Side-chain replacements in a nanobody designed against SufE

The starting design is a nanobody that sits against a largely helical surface near the N-terminus of SufE, a Thioalkalivibrio protein associated with iron-sulfur metabolism. Every structure and effect described here is computed rather than measured.

Target sequence: MNVQELMEAFEMLPDWEDRYKLIEDLGRHLPNLPEDQLTEDNRIKDCNTRAWLIAHLNDENPPKLVFEADAETATVRGLMALMLLPFRGKTPEEVLATDPDDLFGPMGLESALSPTRRAGMEALLFRVRELAVEHAATA

Starting nanobody: QLQLVESGGGLVQAGGSLRLSCTASGSGFPFGWFRQGPGKEREFVASIVSKLGRTYYVDSVKGRFTISRDNAKNTLYLQMNSLKSEDTAVYYCAALRIVGAEIYVHWGKGTRVTVSS

The two are predicted to dock like this:
């Protein structure tokens, strides 16, 4: 998913109710993680919806972090995909230097989320940073 | 491959009207109109976000432009009334698709609208 195309799509969908329909539809089209990756170690802690995040370094030079996510609901799957966009194509160090609010702040995402979803997305971001630290330490 | 074909552009005097059309292959929402004036960035004009006809407009065209869609013909329209010189632009039709786990905005080639004093 391309950040520029998301921004263009959201210009056509100024209301968050319509944006959530797109997010849910995106979540339905995302690939499932293999069942053997749906483990407690891969779970996002402090998220009401069961959700999983894994990461690995690819074979680029320098290597980039590749995140893969899953969750129990299409809406949370879609939200995770959106929240991971700013981290795409980045080294562990670049991930740690990335503030997703630069993209989502102007869109009003925080006020469009329920308190439960805000807490879940904060937990996702914490896990993203943990994985980036782990992979930077092994590089 | 999705194809968007715009028509209906032309030269018109200020205060006049034009109706733009865009024929699309396939279905999906939203559909929208964007425009790019001379020396300016492309800007959002209007969208129709569902088969039920909910619409959005940029403030500068509210009350003058009307977006609509004929679902049977798979055709998007932009009725432009009370045209002003500032409405001079190339007008682009846009459509949203999800393919796999990706969002794509597909663009037409554009149709030129020139509003003269």
């Amino acid at each position: 998913m391309n950040v520029q195309e998301l921004m263009e799509a959201f210009e056509m969908l100024p209301d968050w109710e319509d944006r959530y329909k797109l997010i849910e539809d995106l979540g339905r089209h995302l690939p499932n993680l293999p069942e053997d990756q749906l483990t407690e170690d891969n779970r996002i802690k402090d998220c009401n919806t069961r959700a999983w995040l894994i990461a690995h370094l690819n074979d680029e030079n320098p290597p980039k972090l590749v995140f893969e996510a899953d969750a129990e609901t299409a809406t949370v799957r879609g939200l995770m995909a959106l929240m991971l966009l700013p981290f795409r194509g980045k080294t562990p160090e670049e991930v740690l230097a990335t503030d997703p609010d630069d993209l989502f702040g102007p869109m009003g995402l925080e006020s469009a989320l329920s308190p439960t979803r805000r807490a879940g997305m904060e937990a996702l971001l914490f896990r993203v940073r943990e994985l980036a630290v782990e992979h930077a330490a092994t590089a | 491959q999705l194809q968007l074909v715009e028509s209906g552009g032309g030269l018109v005097q200020a205060g006049g009207s034009l109706r733009l059309s865009c024929t699309a292959s396939g279905s999906g929402f939203p559909f929208g109109w964007f425009r790019q004036g001379p020396g300016k960035e492309r800007e959002f004009v209007a969208s129709i976000v569902s088969k039920l006809g909910r619409t959005y407009y940029v403030d500068s065209v509210k009350g003058r432009f009307t977006i609509s869609r004929d679902n049977a013909k798979n055709t998007l329209y932009l009725q432009m009334n009370s045209l002003k010189s500032e409405d001079t632009a190339v007008y682009y039709c846009a459509a949203l698709r999800i393919v796999g786990a990706e969002i794509y905005v597909h663009w037409g080639k554009g149709t030129r609208v020139t509003v003269s004093s």

Numbering runs sequentially along each chain and follows no antibody scheme. Nanobody residues P30, F34, F44, S47, A94 and V105 gather around the target's M12, while L96, I98 and I103 meet the target's L22. Salt bridges join the nanobody's R42, R54 and E102 to the target's E8, D18 and R88, respectively. Each candidate makes one replacement in the running best nanobody, initially this design.

What does R54W do to a position that pairs with target D18 but lies near the like charge of target K21?

Prediction: It greatly destabilizes the complex, and the nanobody has no reliable modelled placement. Losing the salt bridge may contribute, as may the difficulty of fitting a bulky indole among charged side chains.

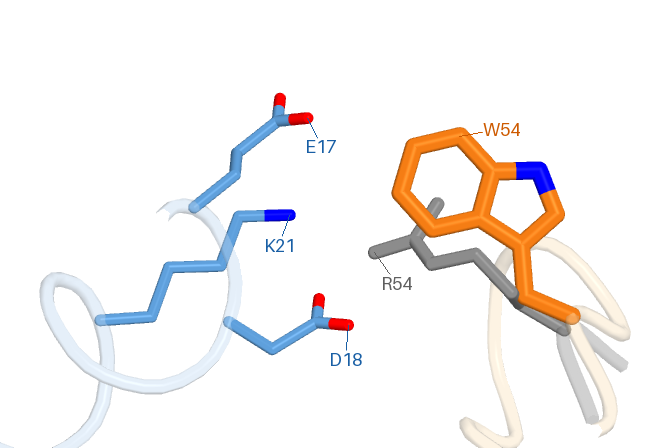
R54W overlaid on the earlier pose near target E17, D18 and K21, with the old side chain gray, the new one orange and target residues blue. The close-ups each come from a single predicted structure, whose polar contacts are dashed; the description keeps to bonds found in a majority of the models.

Nanobody V49 rests against target L13 and D18. How does V49K fare?

Prediction: The complex is destabilized. Lysine forms a salt bridge with target D18 but leaves L13, and the nanobody's L96 and V105 lose touch with target L22 and A9, respectively. The new charge pair apparently does not repay the lost nonpolar packing.

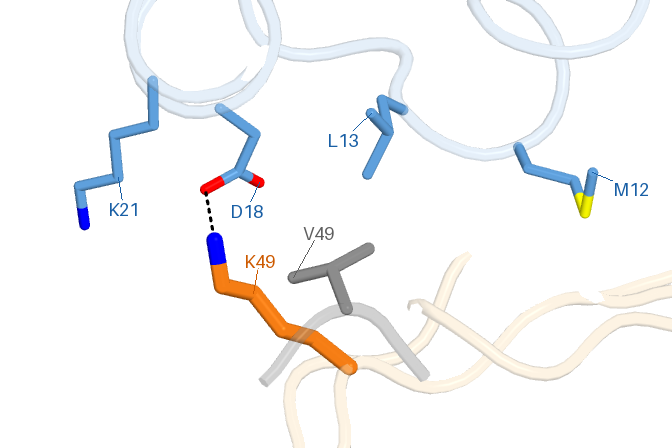
V49K with target M12, L13, D18 and K21.

What happens with I103R, where isoleucine lies against target M1 and L22?

Prediction: Strong destabilization follows, with no dependable pose. A long, charged side chain probably suits these nonpolar neighbors poorly.

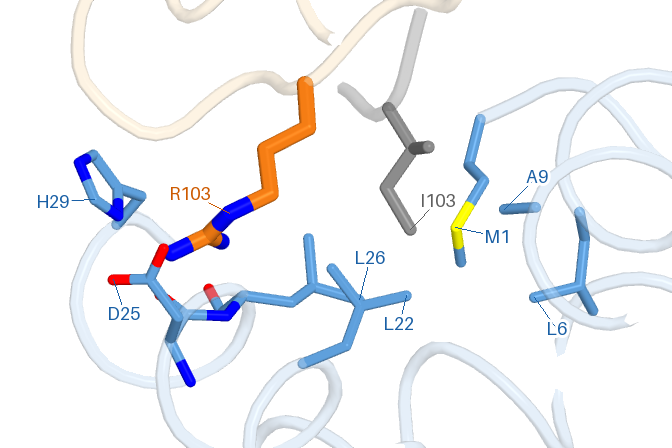
I103R overlaid on the earlier pose near target M1, L22 and L26.

How does I103D, with the opposite charge, fare beside the same target M1 and L22?

Prediction: It also greatly destabilizes the complex and leaves the pose uncertain. Since both charges fail, the likely need here is hydrophobic contact. Burying either charge means stripping away the water around it.

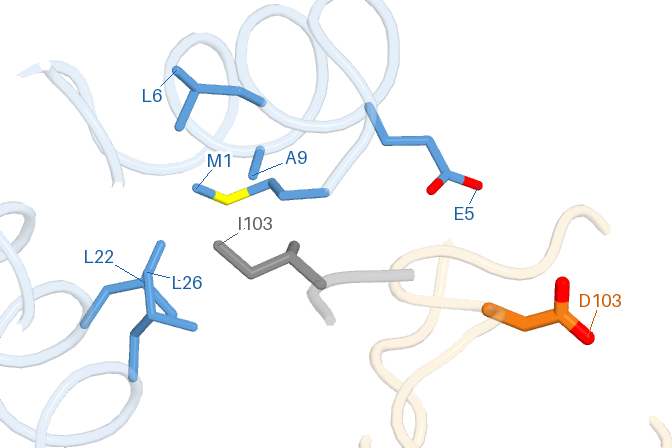
I103D overlaid on the earlier pose near target M1, L6 and L22.

Nanobody A94 touches target M12. What comes of enlarging it with A94L?

Prediction: The complex is much less stable, and no trustworthy arrangement emerges. Leucine is chemically compatible with methionine, so the likely problem is a lack of room.

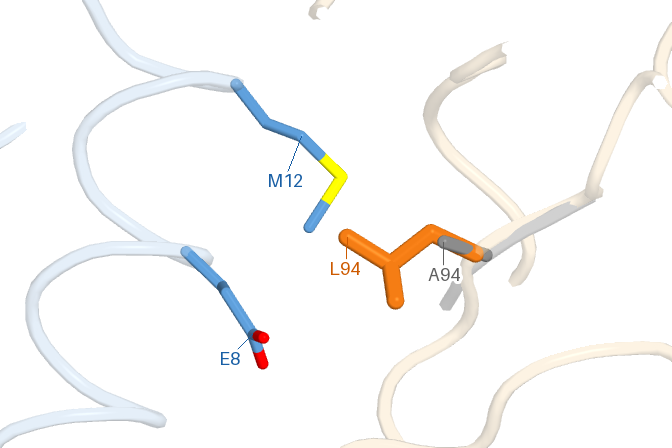
A94L overlaid on the earlier pose beside target E8 and M12.

What is the effect of Y104R, at a tyrosine that only grazes target E5?

Prediction: It stabilizes the complex and is carried forward in the running best. Arginine also makes only marginal contact with target E5, while nanobody V105 loses its contact with target E8. A positive charge may suit this acidic stretch of helix, though the contacts alone do not explain the gain.

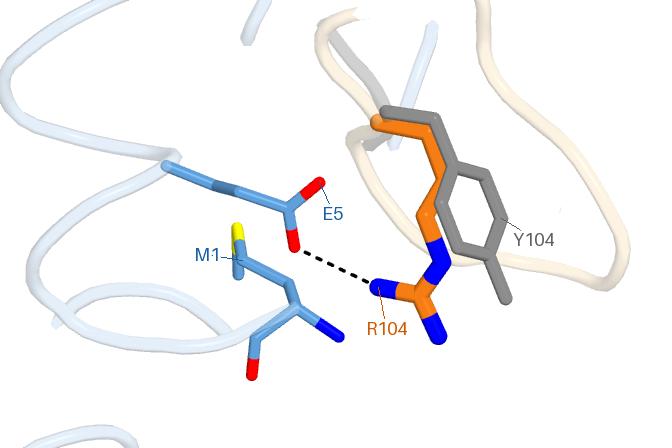
Y104R with target M1 and E5.

Nanobody P30 sits against target M12 and L13. What does an aromatic ring do there, in P30F?

Prediction: Stability is about the same, so proline stays. Phenylalanine keeps target L13 but leaves M12, nanobody L96 picks up both, and nanobody V105 trades target E5 for E8. These shifts may simply cancel.

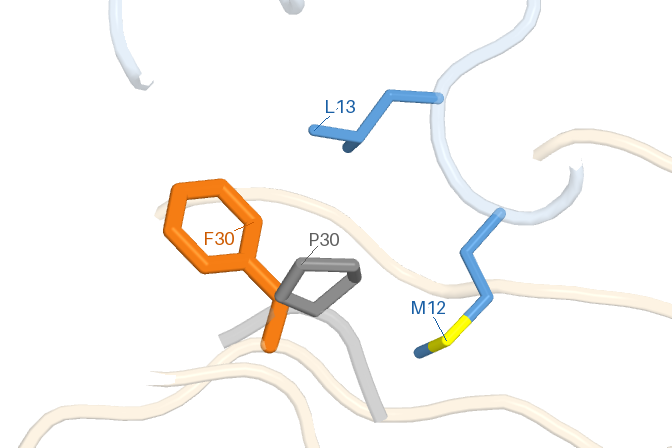
P30F with target M12 and L13.

Nanobody S47 lies against target M12 and hydrogen-bonds to its backbone. How does S47L compare?

Prediction: It sharply destabilizes the complex, leaving no credible pose. Leucine's side chain cannot make that hydrogen bond, and its bulk probably crowds the target backbone.

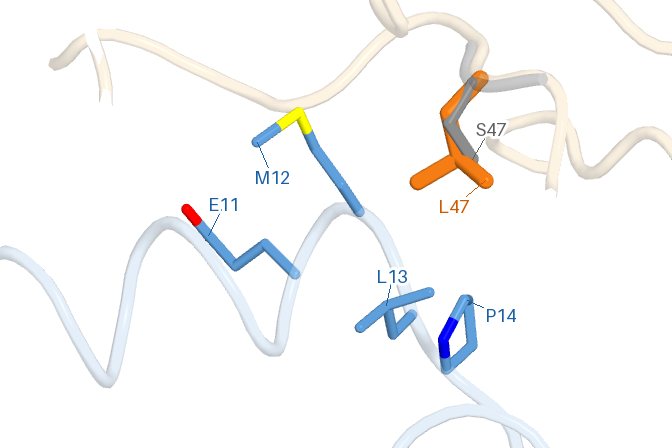
S47L overlaid on the earlier pose near target E11, M12, L13 and P14.

In the running best, I98 contacts target L22, D25, L26 and H29. What follows from I98E?

Prediction: The complex loses a great deal of stability, and its geometry is unresolved. Glutamate would put a negative charge beside two leucines and an aspartate, plausibly combining poor packing with repulsion.

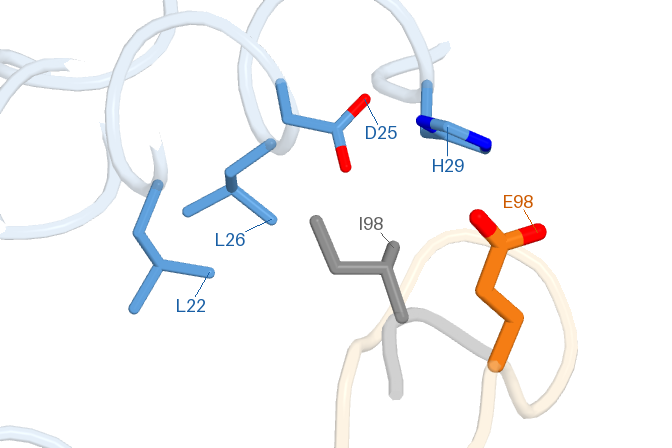
I98E overlaid on the earlier pose near target L22, D25, L26 and H29.

And I98W, which offers those same target residues a large ring in place of isoleucine?

Prediction: This destabilizes the complex too, though less severely. Tryptophan retains target D25, L26 and H29 but loses L22. Nanobody L96 gains target M12, but A101 parts from target L30, and E102 loses its packing against target M1 and its salt bridge to target R88. The ring seems to displace the neighboring loop.

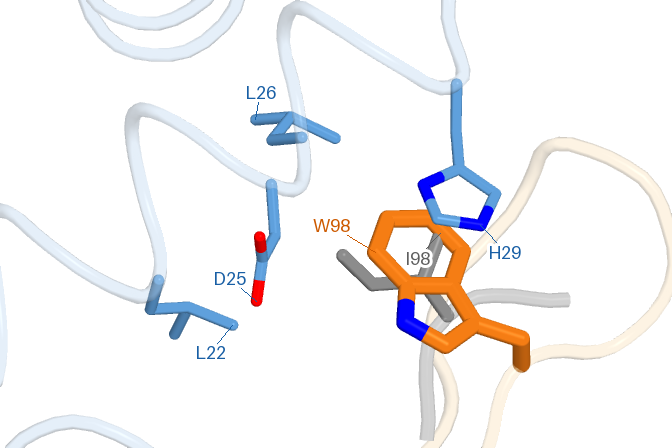
I98W with target L22, D25, L26 and H29.

What about S47Q, a polar replacement for the serine that hydrogen-bonds to the backbone of target M12?

Prediction: The result is a large destabilization, without a reliable pose. Glutamine can form hydrogen bonds yet fails as leucine does, which suggests that serine's short reach matters.

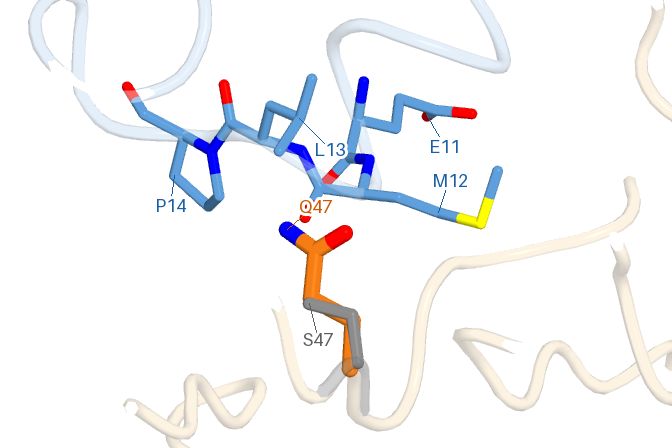
S47Q overlaid on the earlier pose near target E11, M12, L13 and P14.

How does P30A change things, removing the proline ring that meets target M12 and L13?

Prediction: The complex is stabilized, and P30A joins Y104R in the running best. Alanine hardly reaches either residue, but neighboring nanobody F29 now settles against target L13, K21 and L22. The nanobody gives up V49's contact with target L13, Y56's hydrogen bond to target D15 and V105's packing against target E5. Releasing proline's backbone constraint without adding bulk may let F29 move in, something not seen with P30F.

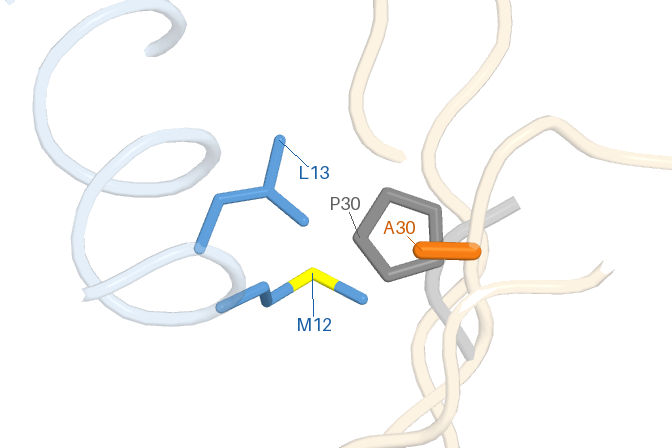
P30A with target M12 and L13.

With nanobody F29 now against target L13, K21 and L22, what does F29M do?

Prediction: It leaves stability essentially unchanged and is not kept. Methionine contacts target L22 and D25, and nanobody Y56 regains its hydrogen bond to target D15. Another sizable nonpolar side chain apparently serves about as well.

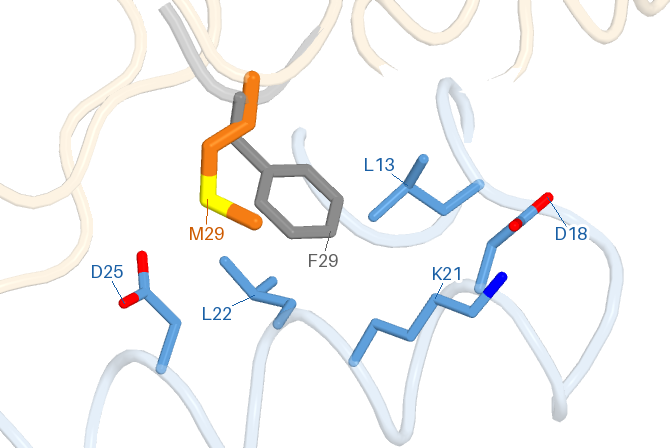
F29M with target L13, K21, L22 and D25.

Nanobody R54 now forms salt bridges with target E17 and D18, still close to K21. What is the effect of R54Y?

Prediction: There is no appreciable change, and arginine stays. Tyrosine only brushes target D18, so the salt bridges look dispensable, perhaps because repulsion from target K21 disappears with them. That points to tryptophan's size or shape as the earlier problem, although R54W is modelled in a different background.

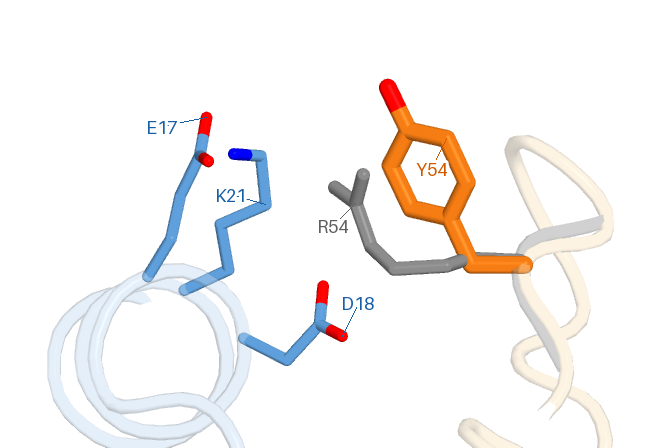
R54Y with target E17, D18 and K21.

Nanobody A101 touches target H29 and L30. What happens when A101G removes its methyl group?

Prediction: The complex is about as stable as before, and alanine is retained. Glycine merely skims target L26, H29 and L30, suggesting that the methyl contributes little.

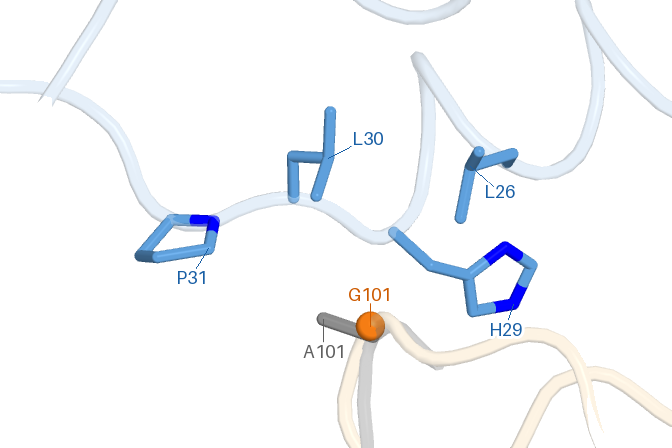
A101G with target L26, H29, L30 and P31.

How does I98K fare, placing a positive charge where isoleucine meets target L22, D25, L26 and H29?

Prediction: It greatly destabilizes the complex. Lysine keeps only target H29, adding a hydrogen bond to it, and forms no salt bridge with D25. Nanobody F29 leaves target L13, K21 and L22 for D25, while I103 gains target D25 and V49 regains target L13. Together with the glutamate and tryptophan results, this suggests that position 98 needs a compact hydrophobic side chain.

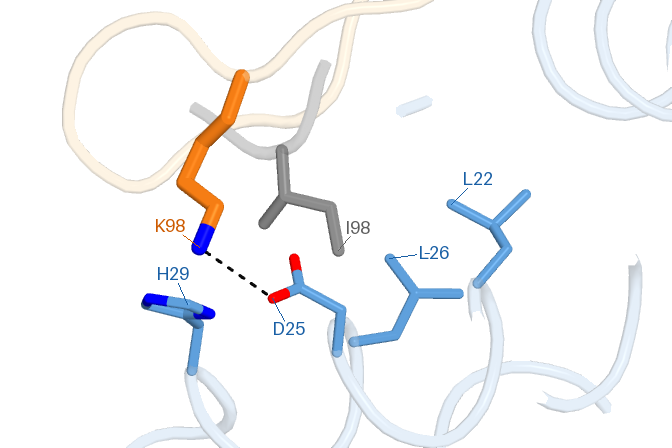
I98K with target L22, D25, L26 and H29.

What does R54K do, keeping the charge of the arginine that pairs with target E17 and D18?

Prediction: Stability holds roughly level, and the running best is unchanged. Lysine pairs with target D15 instead, so this acidic patch appears to offer interchangeable partners.

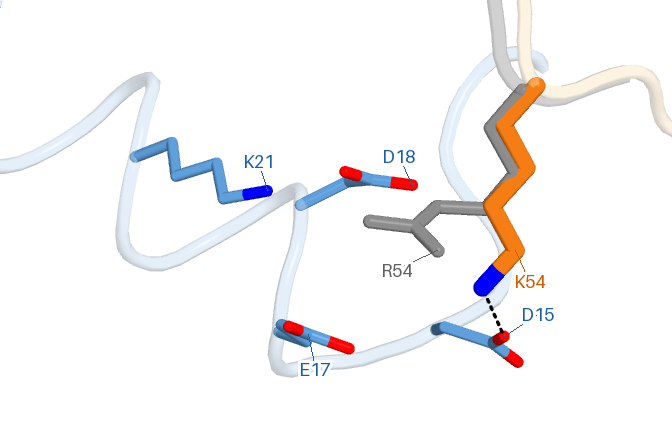
R54K with target D15, E17, D18 and K21.

The best design overall is P30A/Y104R, predicted to form a much more stable complex than the start, with a confidently modelled interface. In that model, nanobody R104 forms a salt bridge with target E5, which also accepts a hydrogen bond from the backbone of nanobody V105.

Final nanobody: QLQLVESGGGLVQAGGSLRLSCTASGSGFAFGWFRQGPGKEREFVASIVSKLGRTYYVDSVKGRFTISRDNAKNTLYLQMNSLKSEDTAVYYCAALRIVGAEIRVHWGKGTRVTVSS

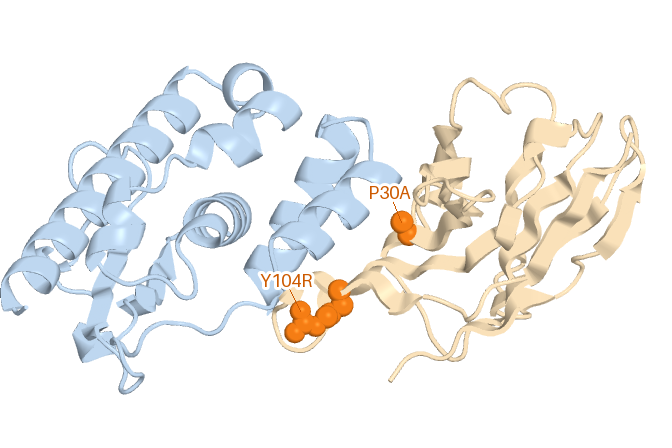
The whole final complex, with the target pale blue, the nanobody pale orange and the side chains that differ from the start as orange spheres.

The predictions favor a binder that fits closely around two nonpolar areas of SufE. At target M12, which the nanobody's F34 and F44 help enclose, they favor small side chains at nanobody positions 47 and 94: serine to reach the target backbone and alanine to leave room. Around target L22 and L26, they favor isoleucine at nanobody positions 98 and 103. Alanine at nanobody position 30 appears to let phenylalanine or methionine at 29 join that packing, and arginine at 104 suits the nearby target E5.

There is more freedom at nanobody position 101, which accepts alanine or glycine, and at 54, which accepts arginine, lysine or tyrosine. The predictions argue against charge at 98 or 103, lysine at 49, extra bulk at 47 or 94, and tryptophan at 54 or 98. On this surface, they favor keeping snug hydrophobic packing over trading it for a new salt bridge or hydrogen bond.